# Side-chain swaps in a nanobody against a tick ADF-H domain protein

The target is an ADF-H (actin-depolymerizing factor homology) domain-containing protein from hard ticks, the Ixodidae; the sequence used may be one domain of it.

Target sequence: MSSGVTVSNEAKTVYEEVKKDKKYRYIIYHIKDERVIDVETTAERSATYADFLEQLQNYKNECRYCVFDFPCLHPR

Starting nanobody (VHH): QVQLQESGGGLVQAGGSLRLSCAASRSLSGLADANWYRQPPGMQRELVATIMGDGGTDYADSVKGRFTISRDRARNTVYLQMNSLKPEDTGVYYCNAIILDEPLDLFVIYWGQGTQVTVSS

Modelled complex:
Amino acid sequence: MSSGVTVSNEAKTVYEEVKKDKKYRYIIYHIKDERVIDVETTAERSATYADFLEQLQNYKNECRYCVFDFPCLHPR
Amino acid sequence: QVQLQESGGGLVQAGGSLRLSCAASRSLSGLADANWYRQPPGMQRELVATIMGDGGTDYADSVKGRFTISRDRARNTVYLQMNSLKPEDTGVYYCNAIILDEPLDLFVIYWGQGTQVTVSS
């Protein structure tokens, strides 16, 4: 039993698809039912950091979690 | 769990200057990026400036040479210095921060509430 927030199986899978399998450039997650981190949006490897920052405007006034794999000249 | 509050907006004549502040409720350790966006009247929000955790900066073409983003680590505050203001710079300015949550190995994205900037001719 988690003390707060758990991570869904899909969220774990796509995390690896960013970090290890290099399938996606980034993932944006939301918290479902205040308890589960789950996938909201994925982006292909062609997405740039500028594309990511532009996507963030869609979540104004709302907290989100994300994971990303961008070239080292931006987030490290 | 982090709250961002913008301030420093107001009414200013074209050619004037303003400095916006984005104060964080706690330390911005683990910051990947802090960003300023603006929303002109009747238009979509657009990215204006970025400061990265390592201090690198980037700007929209429309503001290069006029706007400077900076950070004061001691005050947990991000600034946007806006010089040579034009009427087209009018809008609500929002800050956002992308911060690593170490236990989850995920980034969390926070937004401020916005501050109005009005540039009159």

The site spans the target helix running through Y49, L53 and L56, the strand from R64 to F68, and neighboring side chains and loops. The starting binder lays CDR3 along that strand and sets CDR1 and framework residues against the helix. Numbering is sequential along each chain and follows no antibody scheme.

All structures and effects here are computed, with predicted complexes judged at their interface and nothing measured. Each mutant is built on and compared with the current lead, initially the starting nanobody.

## 1. D105Y

Binder D105, in CDR3, hydrogen-bonds to target Y15. With tyrosine here, predicted binding is weaker, and the swap is dropped. The mutant cannot be placed reliably on the target, so its contacts offer no explanation.

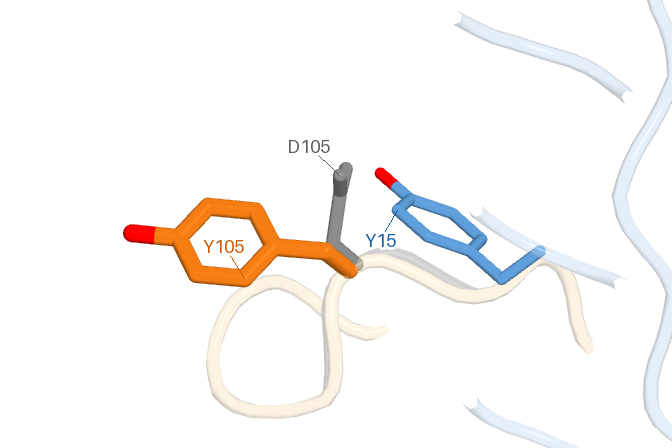
D105Y near target Y15, with the old side chain gray, the new one orange and the target blue. Here and below, any dashes link polar atoms that lie close in one sampled model; a bond that most other predictions lack is treated as absent in the text.

## 2. D105F

Phenylalanine replaces the same aspartate, the partner of target Y15. Predicted affinity is essentially unchanged, and the current lead stays. Binder F105 makes no consistent contact, which suggests that the hydrogen bond is dispensable and that its loss alone does not explain the tyrosine result.

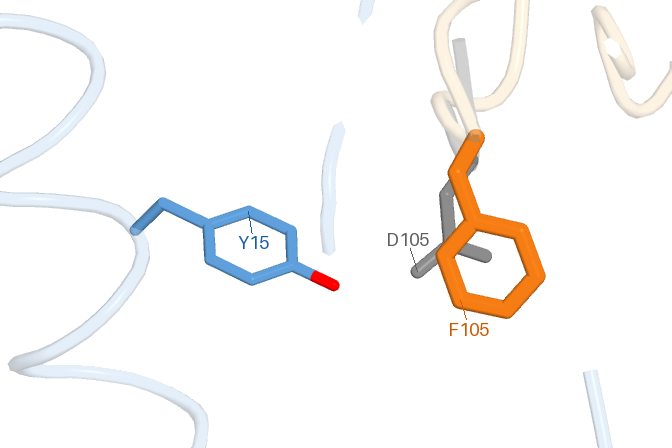
D105F beside target Y15.

## 3. M52F+D58N+V108A

In the binder's CDR2, M52 grazes target L73 and D58 has no lasting contact; in CDR3, V108 rests on target Y65. The mutant is predicted to bind better and becomes the current lead, with all three swaps.

Binder F52 now lies against target Y49 and H74, N58 remains free, and A108 still meets target Y65. Binder D101 and L104 gain contacts with target Y65 and I37, respectively. An aromatic ring plausibly suits its new ring-bearing neighbors, but no swap can be credited alone.

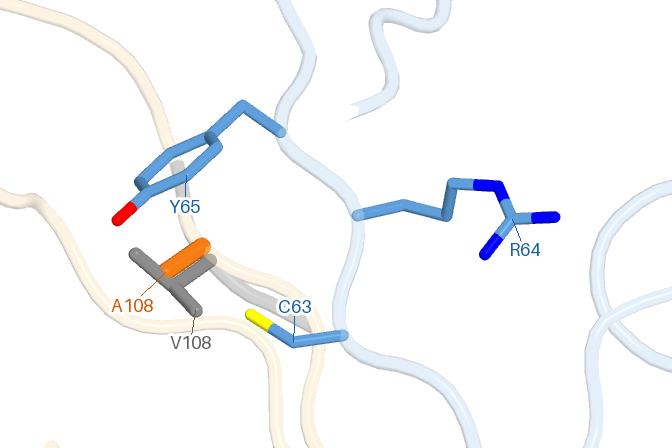
V108A with target C63, R64 and Y65.

## 4. D33M+P103N+F107L

Binder D33, in CDR1, touches and hydrogen-bonds to target Y49. In CDR3, P103 has no regular partner, while F107 pairs backbone to backbone with target C66. The calculation is indifferent to this combination, which is not kept.

Binder M33 trades target Y49 for F68, and N103 finds no partner. Binder L107 keeps the backbone bond and contacts target C66 and F68, while binder I98 leaves target L56. Gains and losses may cancel.

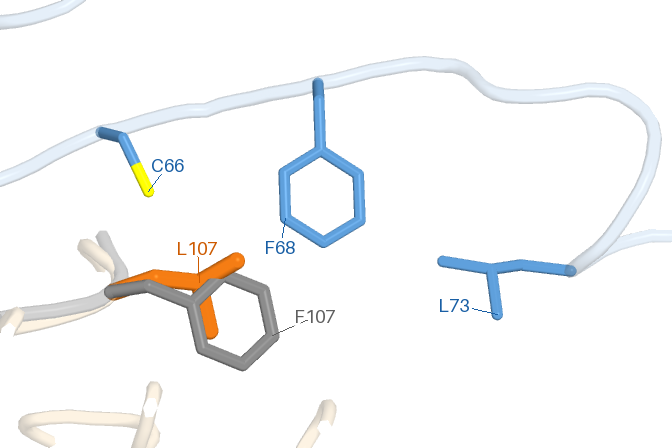
F107L among target C66, F68 and L73.

## 5. P103E

Glutamate replaces binder P103, which sits clear of the target. Predicted binding is about the same, so proline stays. E103 only brushes target S2, probably too lightly to matter. Binder W111 gains packing and a hydrogen bond with target Y59, while binder D101 loses target Y65.

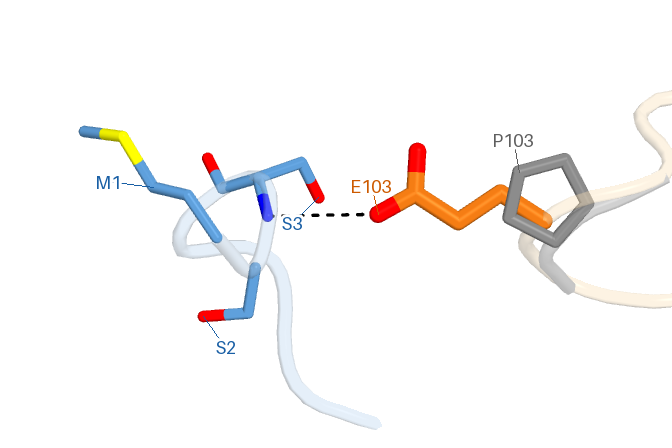
P103E near target M1, S2 and S3.

## 6. D33E+F52I+D54W

Binder D33 bonds to target Y49, binder F52 leans on target Y49 and H74, and binder D54, in CDR2, skims target R76. Predicted affinity decreases sharply, and the mutant is discarded. No dependable binding arrangement emerges. A longer acid, a lost ring and a bulky tryptophan could each disturb this patch, but their effects cannot be separated.

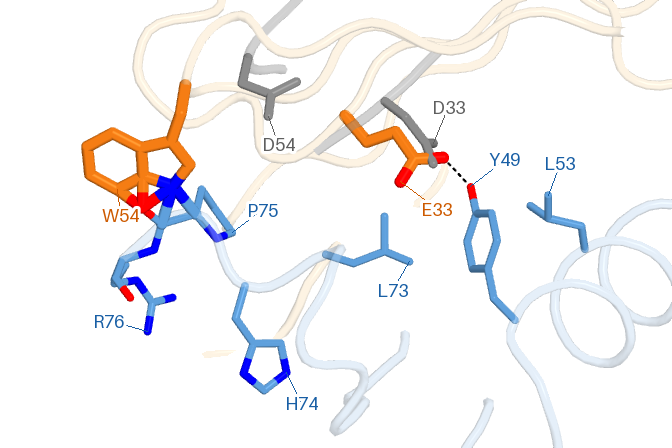
D33E and D54W with target Y49, L53 and L73 through R76.

## 7. I109Y

Binder I109, in CDR3, nestles against target L56, R64 and C66 and shares a backbone hydrogen bond with R64. Tyrosine is strongly disfavored by the calculation, so isoleucine remains. The mutant's placement is too uncertain to read contacts from. One inference is that the ring is too large for the space between the target's helix and strand.

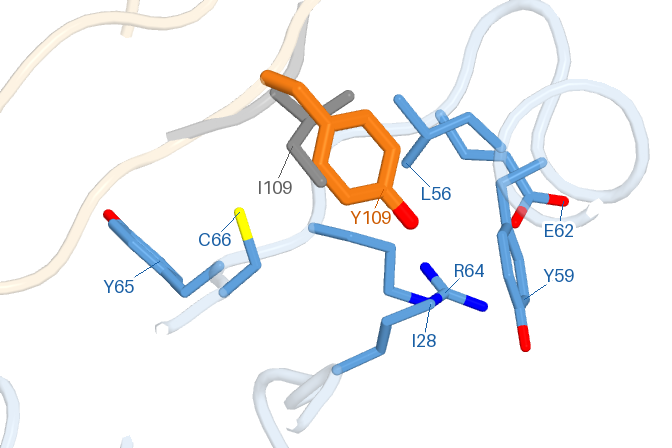
I109Y amid target residues including L56, R64 and C66.

## 8. A108I

Binder A108 sits against target Y65. With isoleucine, predicted affinity holds steady, and the current lead stands. I108 meets the same ring, and binder D101 gains a hydrogen bond to it, but binder L106 and I109 lose contact with target Y29 and R64, respectively. The extra aliphatic bulk seems tolerated without adding anything overall.

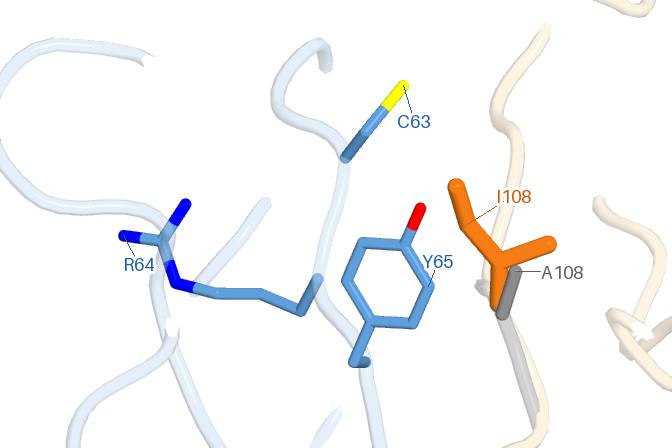
A108I alongside target C63, R64 and Y65.

## 9. Y110F

Binder Y110, at the end of CDR3, rests on target C63. The phenylalanine mutant is predicted to bind about as well and is not adopted. F110 keeps that contact, so the hydroxyl appears to contribute little. Elsewhere, binder W111 engages target Y59 and binder I98 leaves target F52.

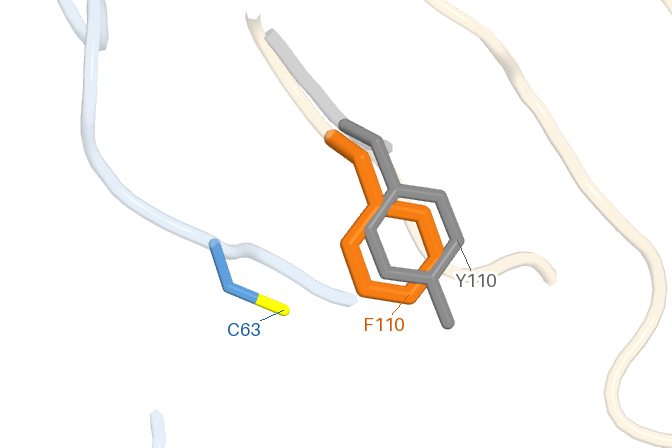
Y110F next to target C63.

## 10. D33S

Serine replaces binder D33, which touches and hydrogen-bonds to target Y49. Predicted binding is much stronger, and this mutant becomes the current lead.

S33 preserves both interactions. Binder N35 now reaches target L53, and framework residues R45 and L47 gain backbone-mediated hydrogen bonds with target Y59 and Q57, respectively. Binder I98 loses target L56, and binder W111 loses target Q57. A small, neutral hydroxyl may satisfy the tyrosine without burying a charge beside the hydrophobic helix face.

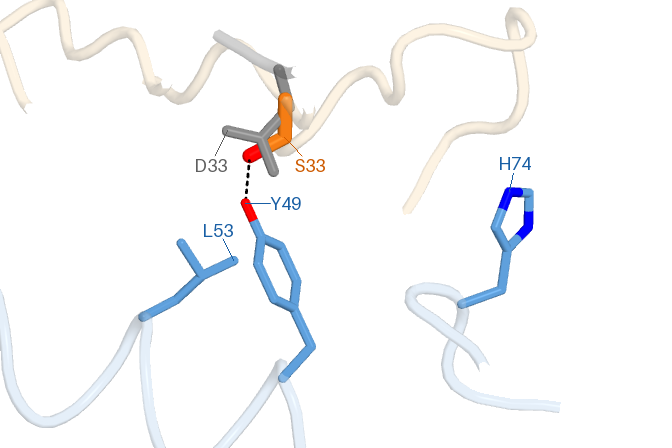
D33S with target Y49, L53 and H74.

## 11. Y110R

Binder Y110, lying against target C63, becomes arginine. The swap is predicted to stabilize the complex and joins the current lead.

R110 keeps the C63 contact and adds a hydrogen bond to target Y65, although binder R45 and G112 lose bonds to target Y59 and N61, respectively. Arginine's long stem probably stands in for the ring while its polar tip makes a bond that neither aromatic residue made.

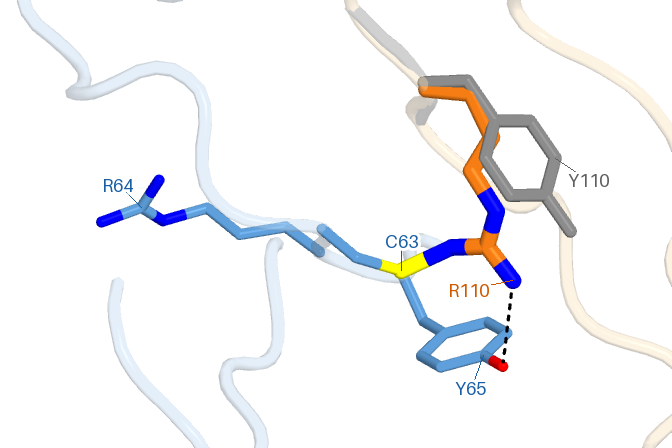
Y110R with target C63, R64 and Y65.

## 12. A108Y

Tyrosine replaces binder A108, the neighbor of target Y65. This mutant is predicted to bind far worse and is set aside.

Y108 still touches Y65, binder Q1 gains a bond to it, and binder I98 regains target L56. However, binder L106, I109 and R45 lose interactions with target Y29, F52 and Q57, respectively. The ring may displace CDR3, though isoleucine also shed contacts without a penalty, so those losses are an incomplete explanation.

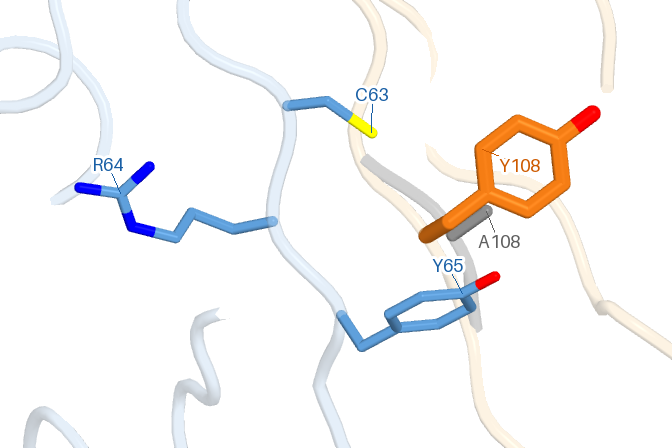
A108Y against target C63, R64 and Y65.

## 13. S33F

Binder S33 packs and hydrogen-bonds with target Y49. Phenylalanine is predicted to destabilize the complex greatly, so serine stays.

F33 touches more of the target, spanning Y49, F52, L53 and F68, but gives up the hydrogen bond. Binder N35 loses target L53, and binder F52 loses target H74 and P75. The ring likely wedges its neighbors away from the surface, outweighing its own added packing.

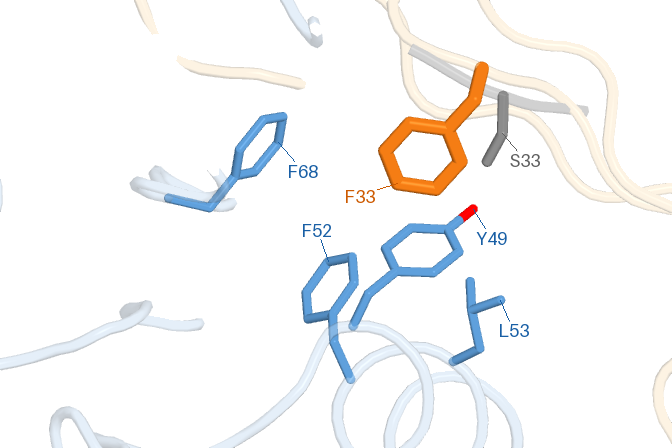
S33F among target Y49, F52, L53 and F68.

## 14. F107Y

Binder F107 pairs with the backbone of target C66 and leans on target F68. Tyrosine leaves predicted affinity level and is not carried forward. Both interactions persist, as they did with leucine, suggesting that this position accepts varied hydrophobic side chains.

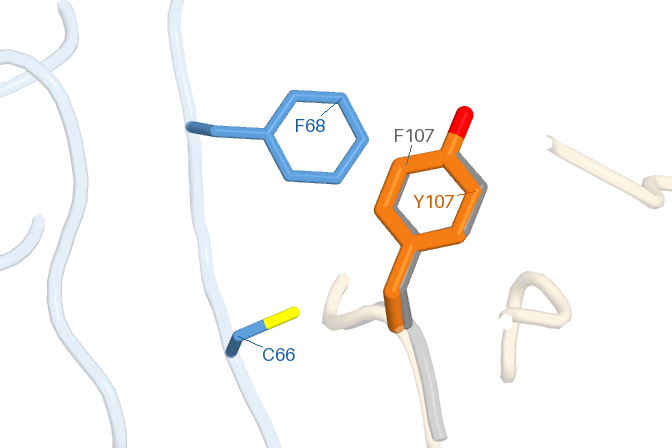
F107Y beside target C66 and F68.

## 15. G56L

Binder G56, in CDR2, only just reaches target H74. With leucine, predicted binding is comparable, and glycine is retained. The new side chain settles against H74, but this contact is perhaps too peripheral to matter.

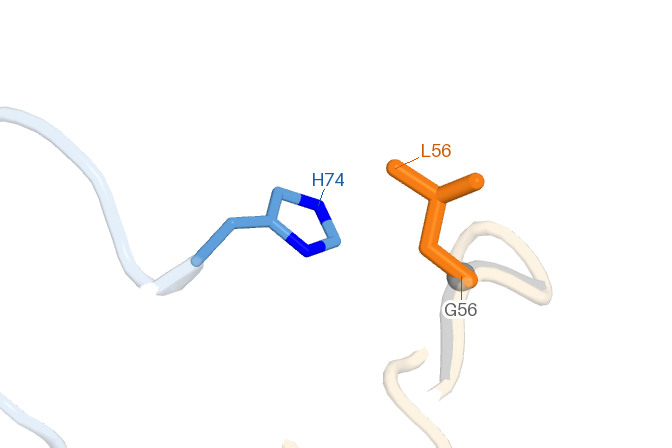
G56L near target H74.

## 16. A108N

Asparagine replaces binder A108, which lies against target Y65. Predicted affinity decreases, and the current lead is kept. N108 still touches Y65 and adds a hydrogen bond to the backbone of target R64, so the contacts do not explain the loss. Stripping water from a polar amide may cost more than the bond returns.

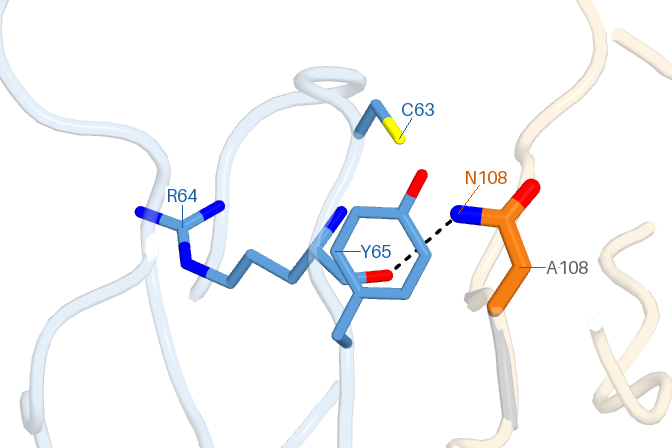
A108N with target C63, R64 and Y65.

## The resulting design

The best design carries D33S+M52F+D58N+V108A+Y110R. It is predicted to bind much better than the starting nanobody, although confidence in its modelled interface is only moderate.

Final sequence: QVQLQESGGGLVQAGGSLRLSCAASRSLSGLASANWYRQPPGMQRELVATIFGDGGTNYADSVKGRFTISRDRARNTVYLQMNSLKPEDTGVYYCNAIILDEPLDLFAIRWGQGTQVTVSS

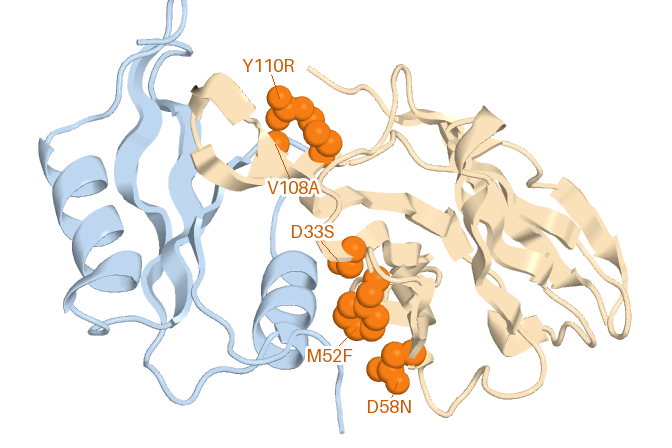
The final complex, with the target pale blue, the binder pale orange and side chains that differ from the start as orange spheres.

## What this target wants

The predictions favor a CDR3 that pairs with the target strand, through backbone bonds from binder 107 to target C66 and binder 109 to target R64. Binder I109 fills the space by target F52 and L56, while binder L106, never swapped, covers target Y15, Y29, I37 and Y65. Position 107 takes phenylalanine or tyrosine, and possibly leucine. Position 108 suits a small or aliphatic side chain, and 110 prefers arginine, which can hydrogen-bond to target Y65.

At the helix, the calculations favor small, neutral serine at binder 33, facing target Y49, with framework Y37, R45, L47 and W111 holding the stretch from target L53 to N61. Binder F52 bridges target Y49 and L73 through P75, though its benefit was never isolated.

The predictions argue against phenylalanine at binder 33, tyrosine at 105, 108 or 109, and asparagine at 108. Additional contacts alone are a poor guide: the favored single swaps keep the old residue's interactions while removing a charge or adding a well-placed hydrogen bond.